# Designing a minibinder for a bacterial Rrf2 family transcriptional regulator

Target sequence: MGYSLSMSKSLLVLMFIGDKIRQGQFEFVPARSIAQALGIAPATLTKLLNSMRNAHLIESREGAKGGIRLARAADGISLLDVLHAVEHDGPLFRQDWEVPLNLSKPTIGQRAVNTALQACEEELKQALASRNLSDLLQALD

Starting binder sequence: QSSRSRRFKQLIKQLESLFNMIISTVDSPLDKLESQAEKESKDGDPEAKEVLKIVKAVRRALREQEREFMKTIRQLRKASQ

A model of the two together, with the target as the first chain:
């Protein structure tokens, strides 16, 4: 499972929810509506929603008028918050490289690449922390 | 309907822009490391040859992620029709 796949789908879900609620179409957006509009398999959507609920990015309500809404204001949800909710805590590129970058006794070459990737990961985290869901929603239009 | 389809396309464009930023952020330090290692590898430095091997493997993995992302984008666009 790559960094961008879960993150990208989660951002789509959050933007759809935020957009529908700010338009006044829903108080809580039905999960079926999200899956249908975005073309996301229901099992995949359930997994993403659980992860984001556990991270307190969304909340759910049961019943006929139930659904999903943001648990925090859109300007209080950073893109880094979304990353943390749907990705593992380990190195950002660990599972997608198939390269042993965190060996207990790395070569000089492995150490150089690992250092460069760690610096890159810190830059990415800082860039994601500086942007929020409200920024993405304002860019719609 | 047209406004809704336009908003969905804008959401997808935002995701593409974010993904491209992520790829570009990784490519820059890899480009620098690769360029230096290419020079040192021509002098027969075995450490530089190892760096080149690892960088190429990392870029191959990035290109695979890029292909998977583009498949997801195509599926989302197709489903929005």
């Amino acid at each position: 499972m790559g960094y961008s796949l879960s993150m990208s789908k989660s951002l789509l879900v959050l933007m759809f929810i935020g957009d529908k609620i700010r338009q006044g179409q829903f108080e809580f957006v039905p999960a079926r509506s999200i899956a249908q509009a975005l073309g996301i398999a229901p099992a995949t959507l359930t997994k993403l929603l659980n992860s984001m609920r556990n991270a307190h990015l969304i909340e759910s309500r049961e019943g006929a008028k139930g659904g999903i809404r943001l648990a925090r204001a859109a300007d209080g949800i950073s893109l880094l918050d979304v990353l943390h909710a749907v990705e593992h805590d380990g190195p950002l590129f660990r599972q997608d490289w198939e390269v042993p970058l965190n060996l207990s006794k790395p070569t000089i070459g492995q150490r150089a690449v690992n250092t460069a990737l760690q610096a890159c990961e810190e830059e990415l985290k800082q860039a994601l922390a500086s942007r929020n869901l409200s920024d993405l929603l304002q860019a719609l239009d | 309907q047209s406004s809704r389809s336009r908003r969905f396309k804008q959401l997808i464009k935002q995701l593409e822009s974010l993904f491209n930023m992520i790829i570009s952020t990784v490519d820059s330090p890899l480009d620098k490391l690769e360029s230096q290692a290419e020079k040192e590898s021509k002098d027969g430095d075995p450490e530089a040859k190892e760096v080149l091997k690892i960088v190429k493997a990392v870029r191959r993995a990035l290109r695979e992620q890029e292909r998977e992302f583009m498949k997801t984008i195509r599926q989302l666009r197709k489903a929005s029709q």

All structures and effects here come from computational prediction, and real binding may differ.

## Step 1: Positions 29 and 47

Problem: With histidine in place of Pro29 (helix 1) and aspartate in place of Glu47 (helix 2), is the binder predicted to bind worse than the starting design?

Solution: No, far better, and it becomes the working design. Pro29 touches only the target's Cys120. Histidine keeps that contact, reaches Ala119 and hydrogen-bonds to Glu123, which proline cannot do. Asp47 lies against the target's Ile108 just as glutamate does. Histidine is the likelier cause, although the changes come together.

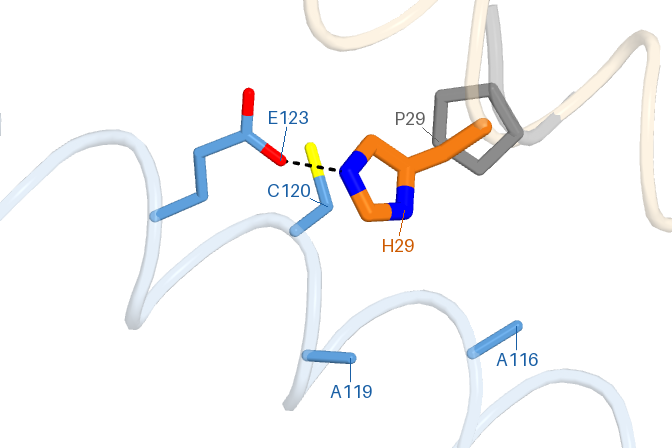
Histidine in place of Pro29 near Ala119, Cys120 and Glu123, with the old side chain gray, the new one orange and target residues blue. The close-ups each come from a single predicted structure, whose polar contacts are dashed; some don't hold up in repeat predictions, and the text doesn't count them.

## Step 2: Positions 58 and 79

Problem: What do isoleucine in place of Val58 and glycine in place of Ala79, both in helix 2, do to the complex's predicted strength?

Solution: They strengthen it, and both join the working design. Isoleucine keeps valine's contact with the target's Trp97 and extends to Leu117, perhaps filling hydrophobic space better. Ala79 only grazes the target's Gly39, and glycine has no lasting contact.

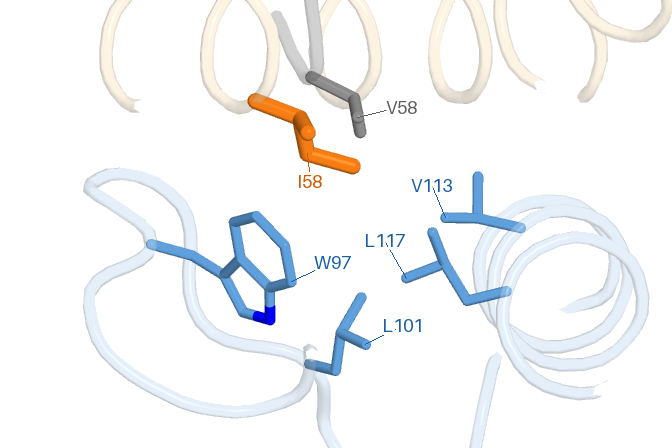
Isoleucine in place of Val58, with the target's Trp97 and Leu117.

## Step 3: Positions 68 and 72

Problem: Explain whether arginine in place of Glu68 and isoleucine in place of Thr72, both in helix 2, gain or lose predicted affinity.

Solution: Neither; it is roughly conserved, and the working design stays. Position 68 merely brushes the target's Leu5 with either charge. Isoleucine settles against Leu5, which threonine only skims, but this apparently adds little.

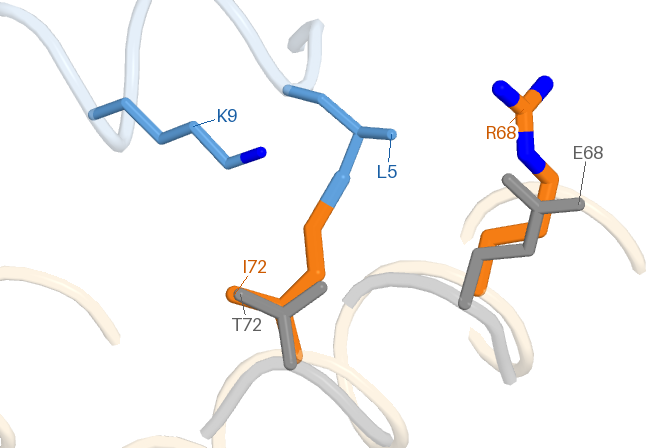
Isoleucine in place of Thr72 and arginine in place of Glu68, with the target's Leu5 and Lys9.

## Step 4: Positions 25 and 69

Problem: Say what asparagine in place of Thr25 (helix 1) and tyrosine in place of Phe69 (helix 2) do to predicted affinity.

Solution: They lower it sharply and are dropped. Threonine rests on the target's Glu123 and Leu124, while the more polar asparagine keeps only Leu124. Tyrosine hydrogen-bonds to the target's Ser8, which phenylalanine hardly reaches. Poorer packing at 25 or the added bulk at 69 could be responsible.

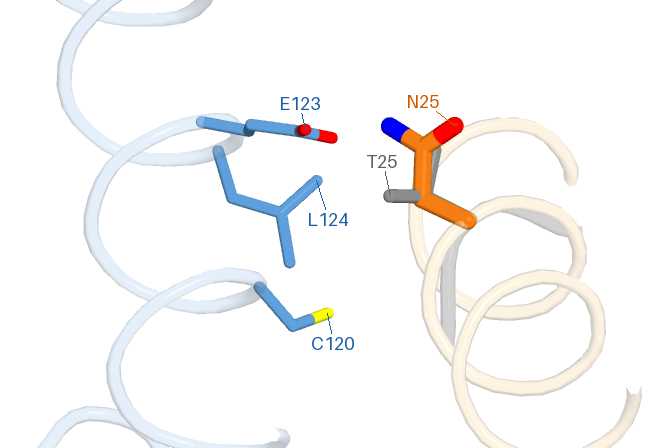
Asparagine in place of Thr25, with the target's Glu123 and Leu124.

## Step 5: Positions 26 and 47

Problem: Are leucine in place of Val26 (helix 1) and leucine in place of Asp47 (helix 2) expected to help or hurt?

Solution: They hurt, so neither is kept. Position 26 still meets the target's Phe93 and Cys120, and 47 still meets Ile108. These contacts do not explain the decline, though crowding at 26 or the lost charge at 47 might.

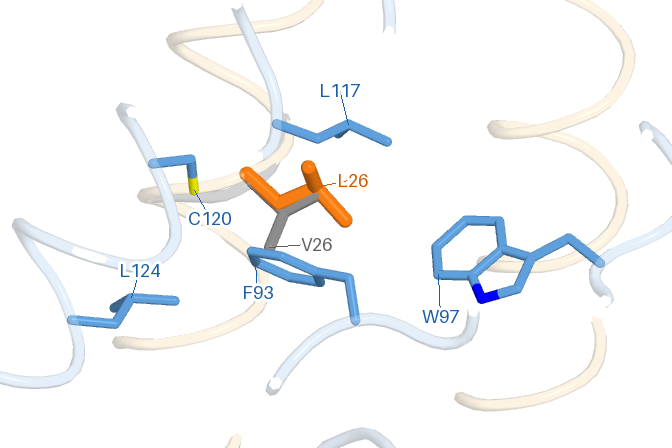
Leucine in place of Val26, with the target's Phe93 and Cys120.

## Step 6: Positions 7 and 22

Problem: With tyrosine in place of Arg7 and valine in place of Ile22, both in helix 1, is predicted binding worse than the working design's?

Solution: Yes, and both are discarded. Arginine touches the target's Gln23, close to the like-charged Arg22. Tyrosine instead hydrogen-bonds to Asp19 and spreads over Met15, Phe16, Leu38 and Leu140. Valine keeps the target's Leu124 but loses Tyr3, and binder residues 11, 12 and 14 also shed contacts. These losses may outweigh tyrosine's gains.

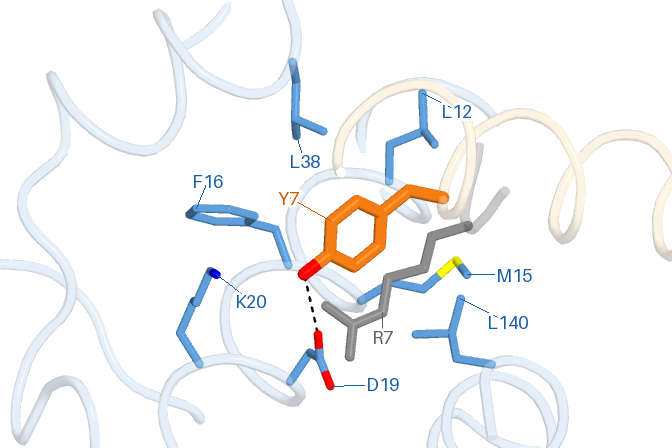
Tyrosine in place of Arg7 near the target's Met15, Phe16 and Asp19, with the old binder laid onto the new pose.

## Step 7: Positions 10 and 60

Problem: What do phenylalanine in place of Gln10 (helix 1) and tyrosine in place of Arg60 (helix 2) do to the modelled strength of the complex?

Solution: Nothing notable, so the working design stands. Phenylalanine covers the target's Ala139 and Leu140, which glutamine only grazes. Tyrosine gives up arginine's salt bridge to the target's Glu98, and binder Gln14 loses its contacts. Gains and losses may cancel.

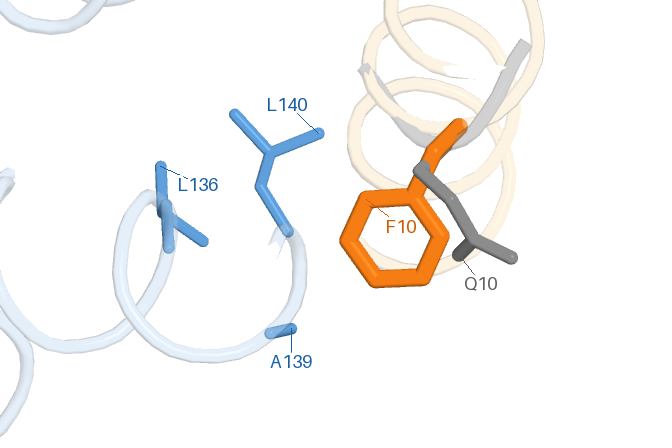
Phenylalanine in place of Gln10, with the target's Ala139 and Leu140.

## Step 8: Positions 33 and 50

Problem: Explain whether tyrosine in place of Leu33 (helix 1) and glutamine in place of Glu50 (helix 2) gain or lose predicted affinity.

Solution: They lose a great deal and are dropped. Leucine sits on the target's Val113 and Ala116, whereas tyrosine meets Ala112 and Ala116. Glutamine retains the hydrogen bond to the target's Thr107, but not glutamate's packing or charge. The ring may fit poorly against this helix, or the acid may matter.

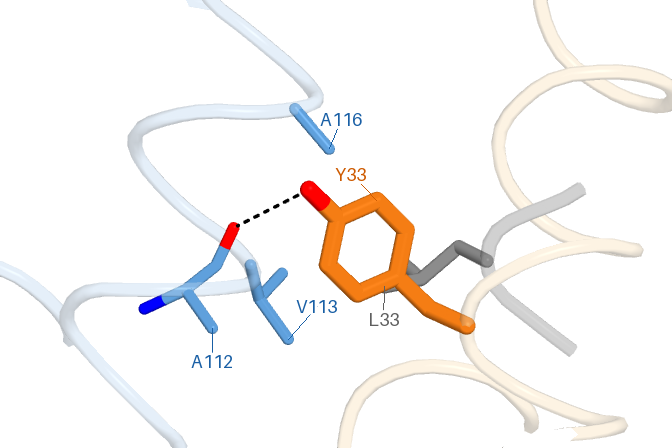
Tyrosine in place of Leu33, with the target's Ala112, Val113 and Ala116.

## Step 9: Positions 47 and 54

Problem: Say what glutamate in place of Asp47 and methionine in place of Ile54, both in helix 2, do to computed affinity.

Solution: They leave it essentially unchanged and are not adopted. Glutamate stays on the target's Ile108 and adds a hydrogen bond to Gly109's backbone. Methionine keeps the target's Gln110 and Val113, trading Val99 and Leu101 for Gly109. Either acid seems acceptable at 47, which again points toward histidine in step 1.

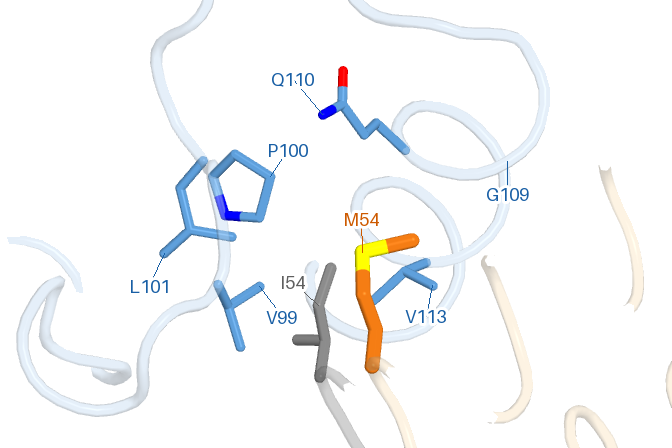
Methionine in place of Ile54, with the target's Val99, Gly109, Gln110 and Val113.

## Step 10: Positions 15 and 33

Problem: Are valine in place of Leu15 and arginine in place of Leu33, both in helix 1, predicted to help or hurt?

Solution: Neither, so both leucines stay. Valine keeps the target's Ser8 and Leu12 but misses Leu11. Arginine keeps Ala116 but misses Val113, so losing Val113 probably does not explain step 8 by itself. A new hydrogen bond from binder Glu50 to the target's Gly109 backbone may compensate here.

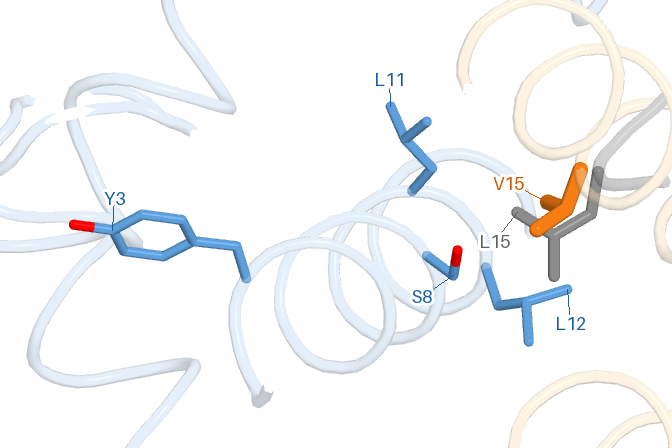
Valine in place of Leu15, with the target's Ser8, Leu11 and Leu12.

## Step 11: Positions 18 and 69

Problem: With isoleucine in place of Leu18 (helix 1) and histidine in place of Phe69 (helix 2), is modelled binding worse?

Solution: No, it is about equivalent, and the working design remains. Isoleucine holds the target's Leu79 and exchanges Tyr3 for Leu136, staying in hydrophobic company. Histidine touches the target's Leu5 and hydrogen-bonds to Ser8, both marginal for phenylalanine. As in step 4, a bond to Ser8 brings no evident gain.

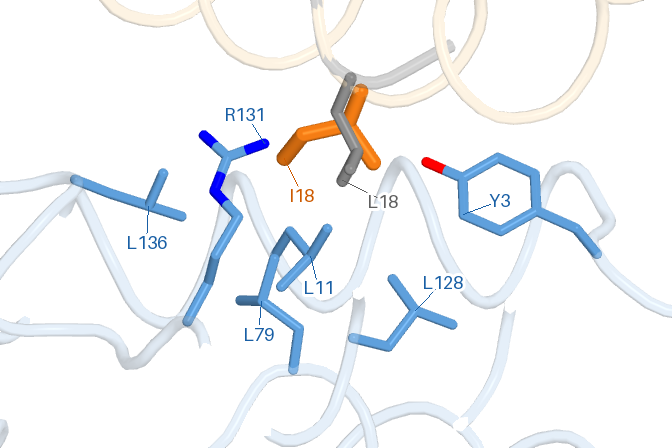
Isoleucine in place of Leu18, with the target's Tyr3, Leu79 and Leu136.

## Step 12: Positions 10 and 50

Problem: What do tryptophan in place of Gln10 (helix 1) and asparagine in place of Glu50 (helix 2) do to the complex's predicted strength?

Solution: They weaken it and are set aside. Tryptophan covers the target's Ala139 and Leu140, as phenylalanine does in step 7. The shorter asparagine loses the target's Thr107, although binder Asp47 takes over the hydrogen bond. Both variants lacking Glu50 decline, which suggests, without proving, that it matters.

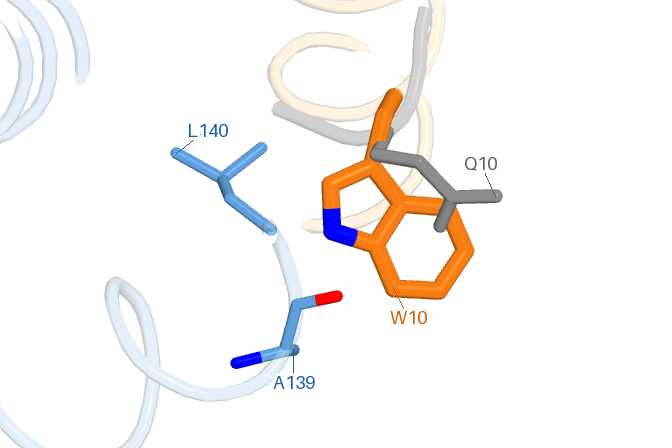
Tryptophan in place of Gln10, with the target's Ala139 and Leu140.

## Step 13: Positions 53 and 54

Problem: Explain whether arginine in place of Lys53 and leucine in place of Ile54, both in helix 2, gain or lose modelled affinity.

Solution: Neither; it holds about level, and they are not kept. Both positions let go of the target's Val99, but binder Ile58 picks it up. Leucine retains the target's Leu101, Gln110 and Val113, so a similarly sized hydrophobic residue seems sufficient.

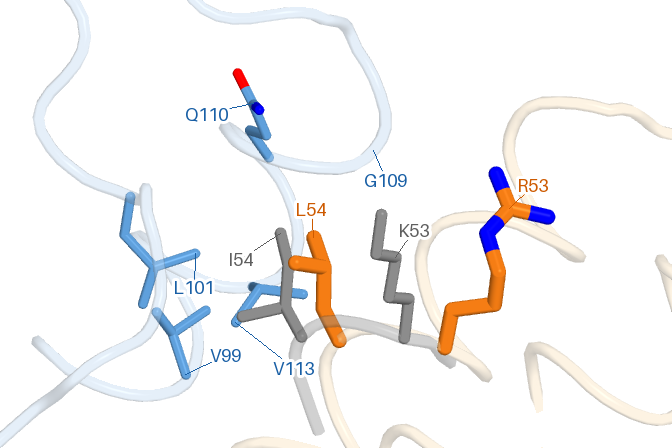
Leucine in place of Ile54 and arginine in place of Lys53, with the target's Val99, Leu101 and Val113.

## Step 14: Positions 15 and 33

Problem: Say what phenylalanine in place of Leu15 and valine in place of Leu33, both in helix 1, do to expected affinity.

Solution: They lower it, so both leucines remain. The target's Leu11 and Val113 are lost, but that also happens in step 10 without a net cost. Here binder residues 8 and 11 lose hydrophobic contacts too, hinting that the bulky ring disturbs its neighbours.

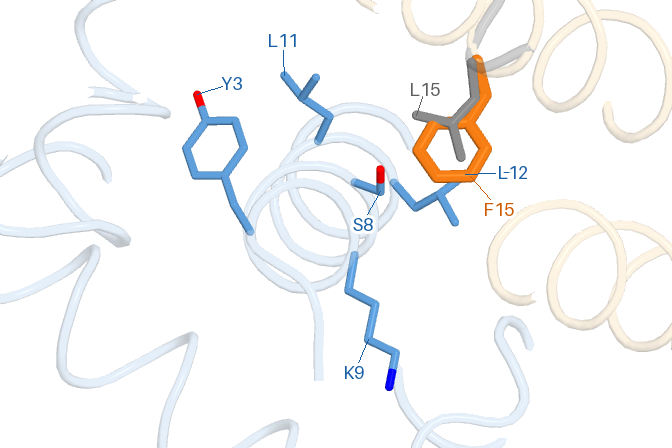
Phenylalanine in place of Leu15, with the target's Ser8, Leu11 and Leu12.

## Step 15: Positions 22 and 51

Problem: Are tyrosine in place of Ile22 (helix 1) and methionine in place of Val51 (helix 2) predicted to help or hurt?

Solution: Neither, and the working design stays. Tyrosine preserves the target's Tyr3 and Leu124, unlike valine in step 6, so reach may count at 22. Methionine adds the target's Ala112 to Gly109 and Val113 without evident benefit.

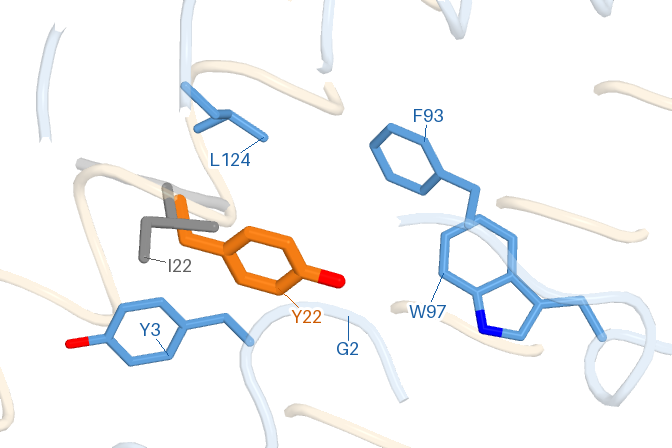
Tyrosine in place of Ile22, with the target's Tyr3 and Leu124.

## Step 16: Positions 14 and 54

Problem: With tryptophan in place of Gln14 (helix 1) and tryptophan in place of Ile54 (helix 2), is predicted binding worse?

Solution: Yes, far worse, and both are discarded. Trp14 keeps the target's Met15 and swaps Ala139 for Leu136. Trp54 keeps Val99 and Val113 and gains Pro100, but loses Leu101 and Gln110. Since methionine and leucine are tolerated at 54, the large ring may not fit, though Trp14 could also be responsible.

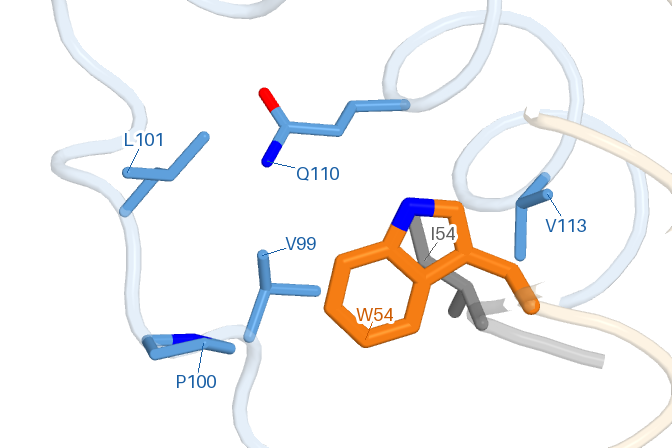
Tryptophan in place of Ile54, with the target's Val99, Pro100, Leu101 and Gln110.

## Step 17: Positions 11 and 65

Problem: What do methionine in place of Leu11 (helix 1) and glutamate in place of Gln65 (helix 2) do to the complex's computed strength?

Solution: They strengthen it, and both join the working design. Methionine keeps the target's Leu12, Met15 and Leu140 and also reaches Phe16 and Asp19. Position 65 touches the target's Met1 either way. The longer, flexible methionine plausibly fills this mostly hydrophobic patch better, though its effect is not isolated.

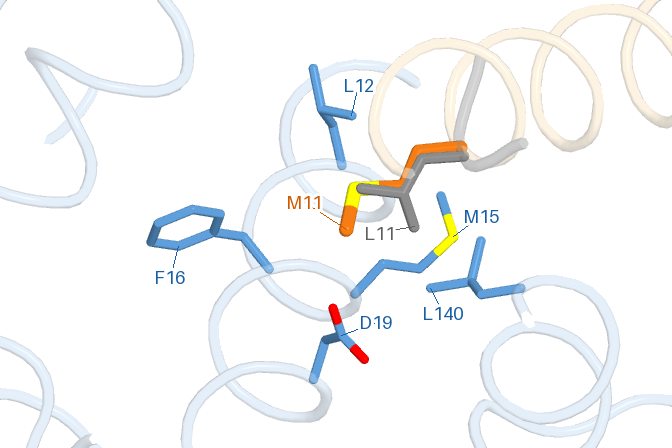
Methionine in place of Leu11, with the target's Leu12, Met15, Phe16, Asp19 and Leu140.

## The resulting design

The best design carries the changes from steps 1, 2 and 17, and is confidently modelled and predicted to bind far better than the start.

Final binder sequence: QSSRSRRFKQMIKQLESLFNMIISTVDSHLDKLESQAEKESKDGDPDAKEVLKIVKAIRRALREEEREFMKTIRQLRKGSQ

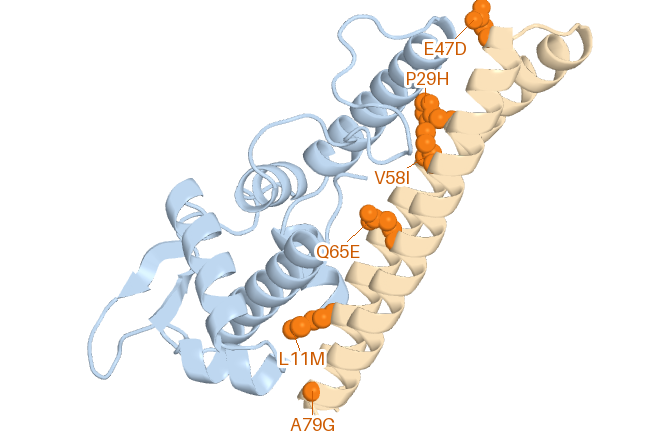
The whole final complex, with the target pale blue, the binder pale orange and side chains that differ from the start as orange spheres.

## What this target wants

The predictions favor a largely hydrophobic face on helix 1. Binder Phe8, Met11 and Leu15 gather around the target's Leu12, Leu18 meets Leu79, Ile22 spans Tyr3 and Leu124, and Val26 meets Phe93 and Cys120. On helix 2, they favor medium aliphatic residues at 51, 54 and 58, facing the target's Val113, Val99 and Trp97.

The favored polar partners are binder Arg7 for the target's Asp19 and Asp141, His29 for Glu123, Glu50 for Thr107, and an acid at 47 beside Ile108.

Because changes come in pairs, the cautions are tentative. The predictions disfavor aromatic rings at binder positions 15 and 33, tryptophan at 14 or 54, a shorter residue at 22, asparagine at 25, leucine at 26 and replacing the acids at 47 or 50. Modest extensions that preserve existing contacts appear in every predicted improvement, but extra contacts alone do not guarantee one.